# Shaping a minibinder against molybdopterin synthase

The starting design is a 76-residue minibinder that rests its third and fourth helices and its final loop against the catalytic subunit of molybdopterin synthase.

Target sequence: MHEQIRPSFALSDAPLQVEALRQALEHPRAGAFASFEGWVRNHNDGRSVAGLRYEAYAALAQAEGQRVLDEAMTRFSILQAQCVHRVGELGIGEMAVWVGVSAAHRGAAFEACRFIIDEVKARVPIWKHEHYLEGDAGWLHPESQ

Starting design: MKNLNFAGKTKEEVKAMSASELLAFAIRQEKKLSKDEQVEIINILIEKLDDLTRKERDELIDFVARRMGFNPKNPI

Computed backbone of the complex, before any changes:
Amino acid sequence: MHEQIRPSFALSDAPLQVEALRQALEHPRAGAFASFEGWVRNHNDGRSVAGLRYEAYAALAQAEGQRVLDEAMTRFSILQAQCVHRVGELGIGEMAVWVGVSAAHRGAAFEACRFIIDEVKARVPIWKHEHYLEGDAGWLHPESQ
Amino acid sequence: MKNLNFAGKTKEEVKAMSASELLAFAIRQEKKLSKDEQVEIINILIEKLDDLTRKERDELIDFVARRMGFNPKNPI
Repeated sequence: MHEQIRPSFALSDAPLQVEALRQALEHPRAGAFASFEGWVRNHNDGRSVAGLRYEAYAALAQAEGQRVLDEAMTRFSILQAQCVHRVGELGIGEMAVWVGVSAAHRGAAFEACRFIIDEVKARVPIWKHEHYLEGDAGWLHPESQ
Repeated sequence: MKNLNFAGKTKEEVKAMSASELLAFAIRQEKKLSKDEQVEIINILIEKLDDLTRKERDELIDFVARRMGFNPKNPI
């Protein structure tokens, strides 16, 4: 008898509005909310990172992302779920991905949130290109030395 | 482009293939397909996405990644 709302996966070329995303998942029957935030780090594989760019094959990313969320709604006792992934250029500390889940109880909220982010990372055609901090002034490219 | 030569198949033959057959064909003939032909096939496969298994959707994503020049080892 729980009221379920169709989950949504979206790509965004603008900074994520976390407060609005969280507010959209409020539900009178929810006793729990779980979220995941992925952020751009200042390093990768031991190298300093200045930023990164995400690219997606939009139609395929949208279809696969929606499939992940629909599966979560089927597998777990949750009320609402959303995922938004950034595309385009991001700087250090910017949020690359947000996942939110509201549920009656915390166990399902955590499990569904974990399932969603793991499956998005595994299945959705979004790729990143790190911009490494590498100054031509005073730096030599690795293979030129 | 009306004269696309999908590695020896007409556009009508390509559209008539099942999703699984078309995906296997695209992977097998990747070096013979032009970029425009690959895009056409990808768009058809997206329309047939519900007919692919999870493993086949993974294969499609790898194929798309190669078209875009991405390293498959560079996930989000």

The two helices cover target Tyr57 and Leu60, with salt bridges alongside, while the loop lies over the strand carrying target Trp127. All structures and binding changes here are computed, and none has been checked by experiment. Each design mutates the running best binder, initially the starting design, and is compared with it.

## The helical face

How would you characterise the effect of glutamine in place of Leu49 and glutamate in place of Arg57? Leu49 touches target Leu60, and Arg57 pairs with target Glu64.

Prediction: Binding suffers greatly. No reliable bound structure emerges. Lost hydrophobic contact and repulsion from target Glu64 are both plausible causes.

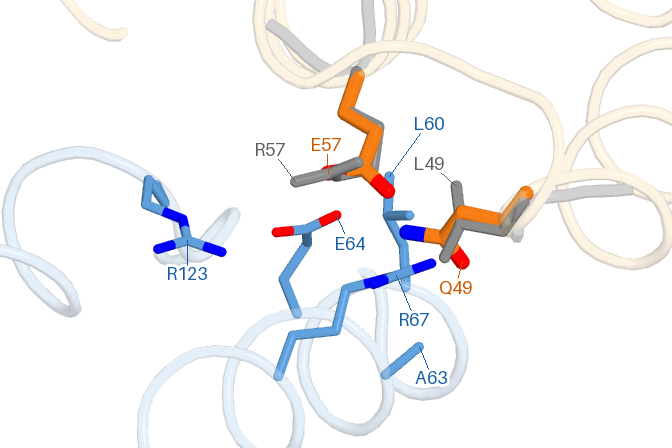
Glutamine in place of Leu49 and glutamate in place of Arg57, laid onto the earlier pose, with old side chains gray, new ones orange and target Leu60, Glu64 and Arg67 blue. The close-ups each come from a single predicted structure, whose polar contacts are dashed; the description keeps to bonds found in a majority of the models.

Does valine in place of Ile61, which touches target Leu60 and Pro125, reduce the binder's predicted hold?

Prediction: No, the hold becomes much firmer, and this is the new running best. Val61 keeps only the Pro125 contact. Having one carbon fewer may let the helix settle more comfortably.

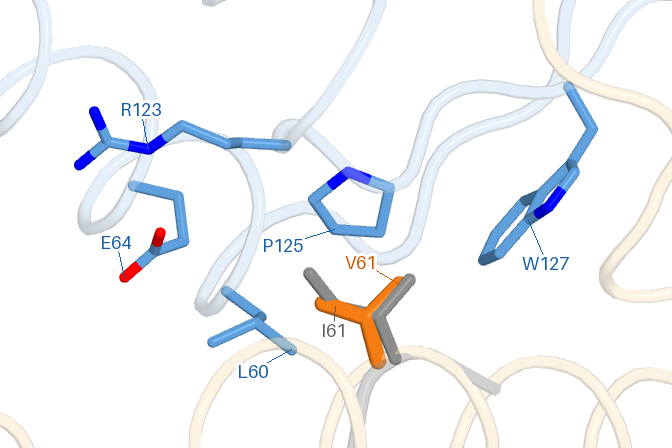
Valine in place of Ile61, near target Leu60 and Pro125.

## The final loop

If only a predicted gain in binding qualifies, does a design with isoleucine in place of Phe70 and lysine in place of Pro75 make the cut? Phe70 rests on target Glu55 and Trp127, while Pro75 grazes target Lys128.

Prediction: It qualifies; binding rises sharply, and both mutations carry forward. Ile70 keeps both contacts. Lys75 lies against target Trp127 and hydrogen-bonds to the backbone of target Lys121, Ala122 and Val124, while binder Ile76 gains a backbone hydrogen bond with target Ile126. These bonds probably help, though the two mutations are not separated.

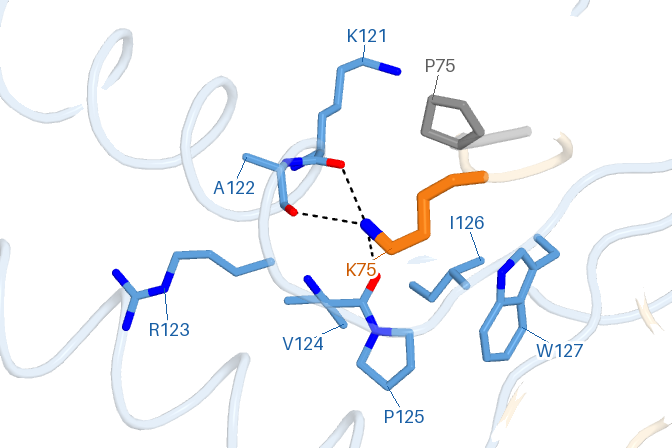
Lysine in place of Pro75, near target Lys121, Ala122, Val124 and Trp127.

Is computed binding lower or higher with glutamine in place of Lys75, which bonds to those three target residues?

Prediction: Lower. Gln75 only brushes the target. Lysine's longer reach and charged tip likely suit this cluster of backbone carbonyls better.

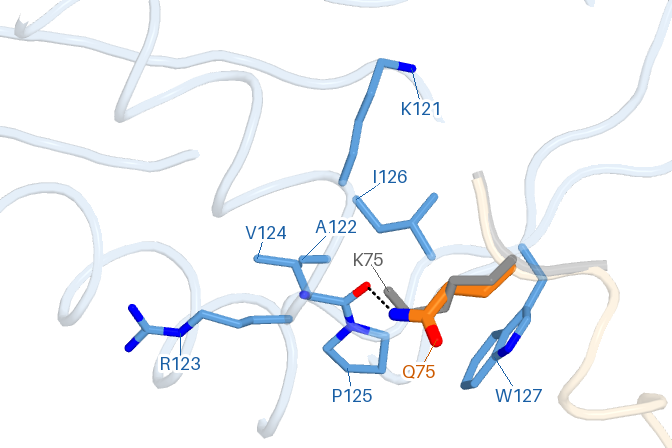
Glutamine in place of Lys75, near target Lys121, Ala122 and Val124.

What is the effect of asparagine in place of Asp58 and phenylalanine in place of Ile70? Asp58 grazes target Ala122, and Ile70 contacts target Glu55 and Trp127.

Prediction: Binding suffers. Asn58 stays peripheral, and Phe70 adds a contact with target His129, so the contacts do not explain the decline.

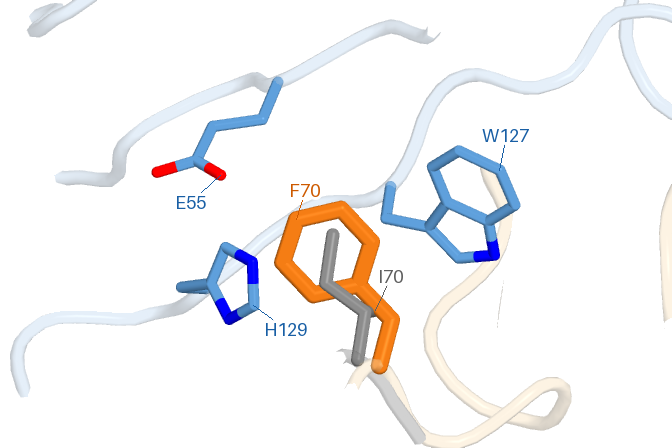
Phenylalanine in place of Ile70, near target Glu55, Trp127 and His129.

## Around target Tyr57 and Leu60

Do phenylalanine in place of Ile46 and valine in place of Arg54 loosen the modelled hold? Ile46 sits on target Ala59 and Leu60, and Arg54 pairs with target Glu119.

Prediction: Yes, the hold is greatly reduced. The binder cannot be placed with confidence. The ring may crowd the target helix, and valine cannot form the salt bridge.

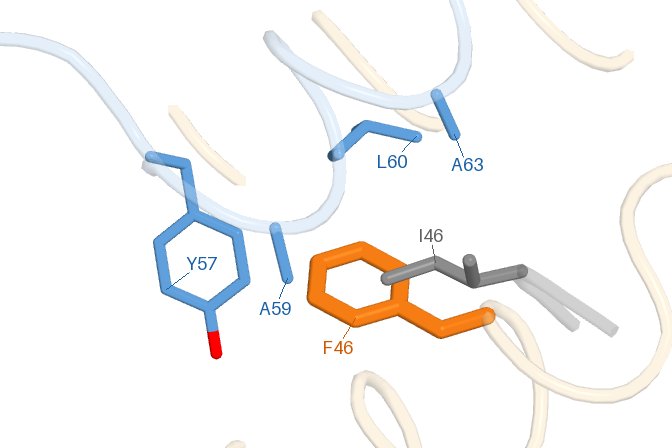
Phenylalanine in place of Ile46, near target Ala59 and Leu60.

Do aspartate in place of Val39 and alanine in place of Val64 qualify as an improvement? Val39 skims target Tyr57, and Val64 presses against it.

Prediction: They do; binding goes up, and both join the running best. Asp39 hydrogen-bonds to that tyrosine while Ala64 still touches it, although binder Arg57 loses its salt bridge. A polar partner for the hydroxyl and more room for the ring could each contribute.

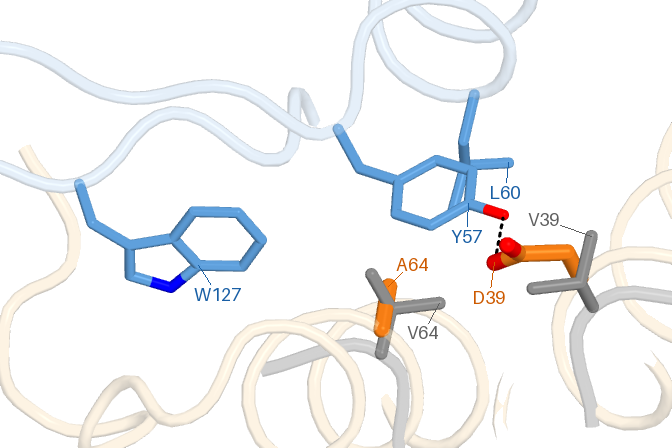
Aspartate in place of Val39 and alanine in place of Val64, around target Tyr57.

## Along the target's Trp127 strand

Is binding expected to be lower or higher with tryptophan in place of Ala65 and tyrosine in place of Ile76? Ala65 touches target Trp127, while Ile76 nestles among target Tyr54, Lys121 and Ile126 to Lys128.

Prediction: Much lower. Trp65 adds contact with target Pro125, but Tyr76 leaves its site, loses the backbone bond and merely grazes target Ser144. Either ring may be too bulky.

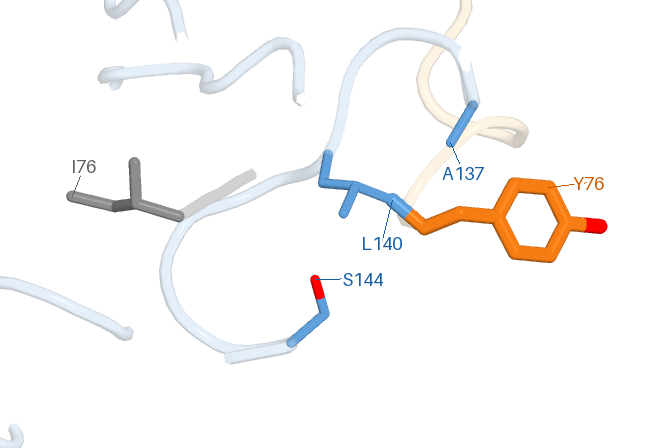
Tyrosine in place of Ile76, with the old binder laid onto the new pose, near target Leu140 and Ser144.

How does modelled binding respond to isoleucine in place of Ala65 and aspartate in place of Asn74? Ala65 meets target Trp127, and Asn74 shares a backbone hydrogen bond with target Lys128.

Prediction: It suffers greatly. Ile65 reaches target Pro125, Asp74 trades its bond for contact with target Leu140, and binder Lys75 loses two hydrogen bonds. Either mutation might be displacing the loop.

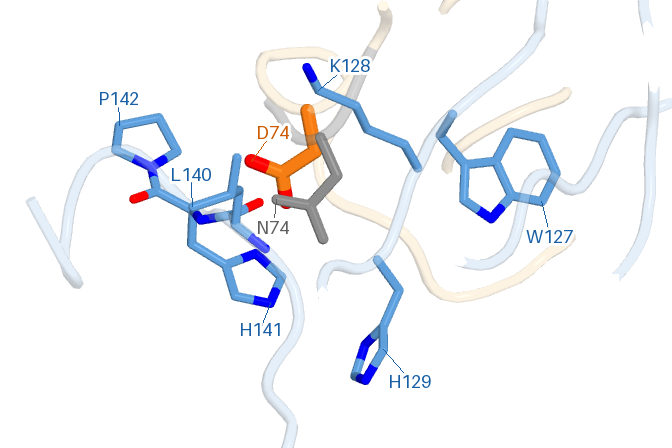
Aspartate in place of Asn74, near target Lys128 and Leu140.

Does tyrosine in place of Ala65, beside target Trp127, reduce the computed hold on its own?

Prediction: Yes, the hold is reduced. Tyr65 adds contact with target Pro125 and bonds to the backbone of target Ile126, but binder Leu49, Met68 and Ile70 each lose a contact. All three larger residues tried here accompany the separation of binder Leu49 from target Leu60, suggesting that bulk shifts the helices.

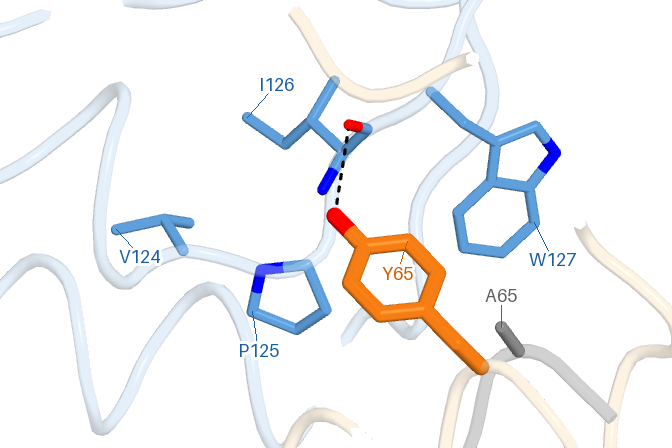
Tyrosine in place of Ala65, near target Pro125, Ile126 and Trp127.

Do valine in place of Ala64 and phenylalanine in place of Asn74 earn a place by improving predicted binding? Ala64 touches target Tyr57, and Asn74 pairs with the backbone of target Lys128.

Prediction: They don't; binding goes down. Both contacts survive and Val64 also reaches target Leu60, but binder Lys75 loses its bond to target Ala122. Extra bulk at either position could be responsible.

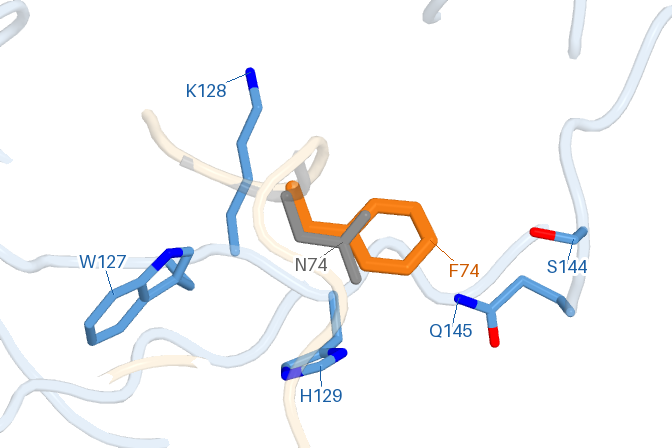
Phenylalanine in place of Asn74, near target Trp127, Lys128 and His129.

## The rim and outer surface

Is modelled binding lower or higher with valine in place of both Asp39 and Ile70? Asp39 bonds to target Tyr57, and Ile70 lies on target Glu55 and Trp127.

Prediction: Lower. Val39 cannot make the hydrogen bond, and Val70 exchanges target Glu55 for His129. Either change could matter.

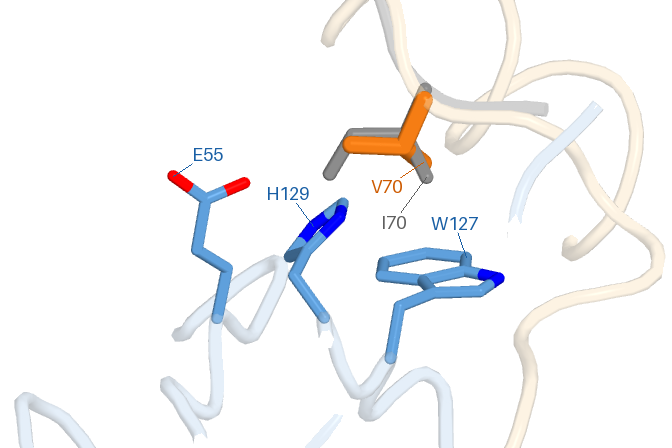
Valine in place of Ile70, near target Glu55, Trp127 and His129.

What is expected to happen to binding with tryptophan in place of Asp39 and aspartate in place of Leu49? Asp39 bonds to target Tyr57, while Leu49 leans on target Leu60 and Arg67.

Prediction: It suffers greatly. Trp39 touches the tyrosine without bonding, Asp49 makes no lasting contact, and binder Asp50 loses its salt bridge to target Arg67. A charge is probably a poor match for target Leu60, though Trp39 may share the blame.

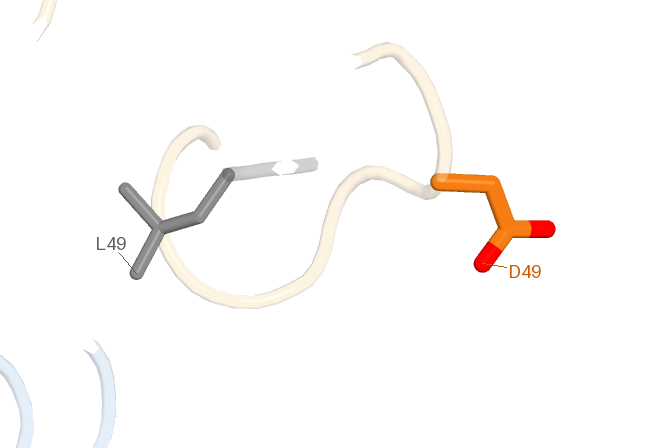
Aspartate in place of Leu49, with the old binder laid onto the new pose and no target residue close enough to draw.

Do valine in place of Ile70 and threonine in place of Asn74 weaken the predicted hold? Ile70 contacts target Glu55 and Trp127, and Asn74 bonds to target Lys128.

Prediction: No, the hold is about the same, and the running best stands. Val70 still touches the tryptophan, and Thr74 keeps the backbone bond. This tolerance hints that losing Asp39 was the costlier change in the earlier double-valine design.

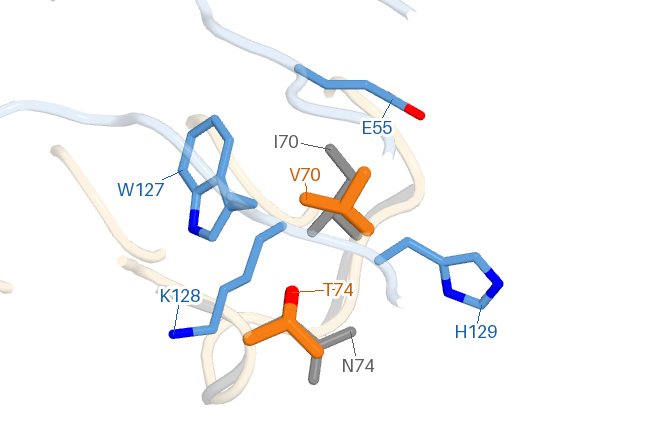
Valine in place of Ile70 and threonine in place of Asn74, near target Trp127 and Lys128.

Do isoleucine in place of Leu49 and aspartate in place of Pro72 count as an improvement? Leu49 contacts target Leu60 and Arg67, while Pro72 skims target Trp127.

Prediction: They don't; binding falls. Ile49 makes only glancing contacts, Asp72 makes no steady ones, and binder Lys75 loses two hydrogen bonds. Leucine's shape may fit better, and proline may brace the loop.

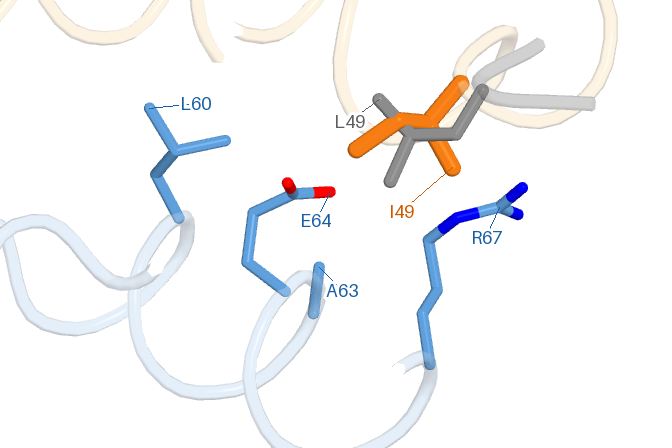
Isoleucine in place of Leu49, near target Leu60 and Arg67.

Is computed binding lower or higher with leucine in place of both Lys11 and Ile27? They lie in the first and second helices, without steady target contact.

Prediction: Neither; it is essentially the same, and the running best stays. Neither leucine engages the target, which likely explains the result.

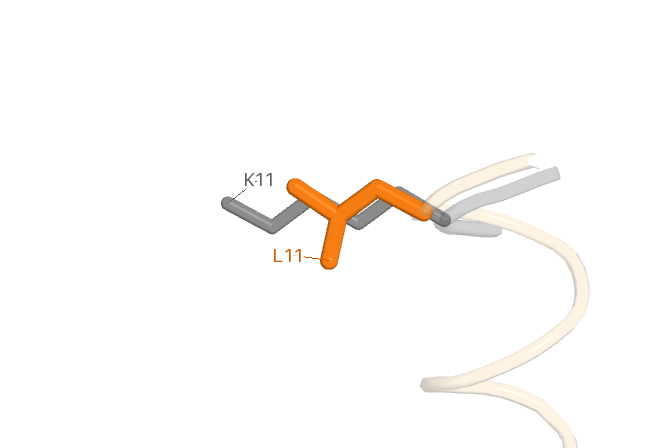
Leucine in place of Lys11, with no target residue close enough to draw.

## The whole interface

The best design overall carries Asp39, Val61, Ala64, Ile70 and Lys75. It is predicted to bind far better than the start, with a confidently modelled interface.

Final design: MKNLNFAGKTKEEVKAMSASELLAFAIRQEKKLSKDEQDEIINILIEKLDDLTRKERDELVDFAARRMGINPKNKI

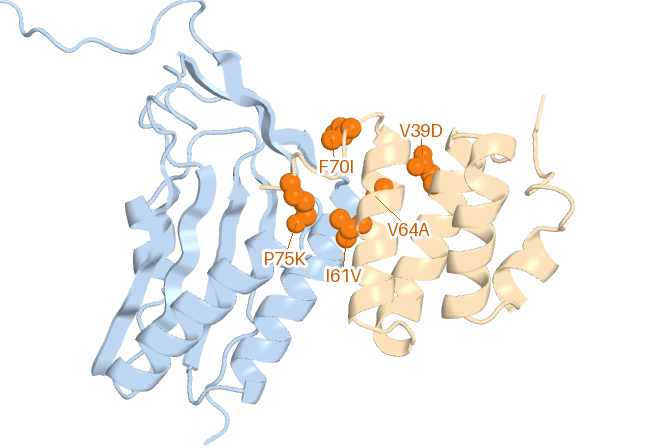
The final complex, with the target pale blue, the binder pale orange and side chains that differ from the start as orange spheres.

On the binder's helices, the predictions favor aliphatic Ile46 and Leu49 against target Leu60, a hydrogen-bond partner for target Tyr57 at position 39, and compact residues at 61, 64 and 65. Binder Asp50 and Arg54 supply salt bridges to target Arg67 and Glu119. In the loop, the predictions favor lysine at 75 reaching the target backbone, a modest branched residue at 70, and backbone pairing through position 74 and Ile76.

They disfavor bulk at binder position 65 and glutamine at 75. Less certainly, because these mutations come in pairs, they also argue against polar residues at 49 and large rings at 46 or 76.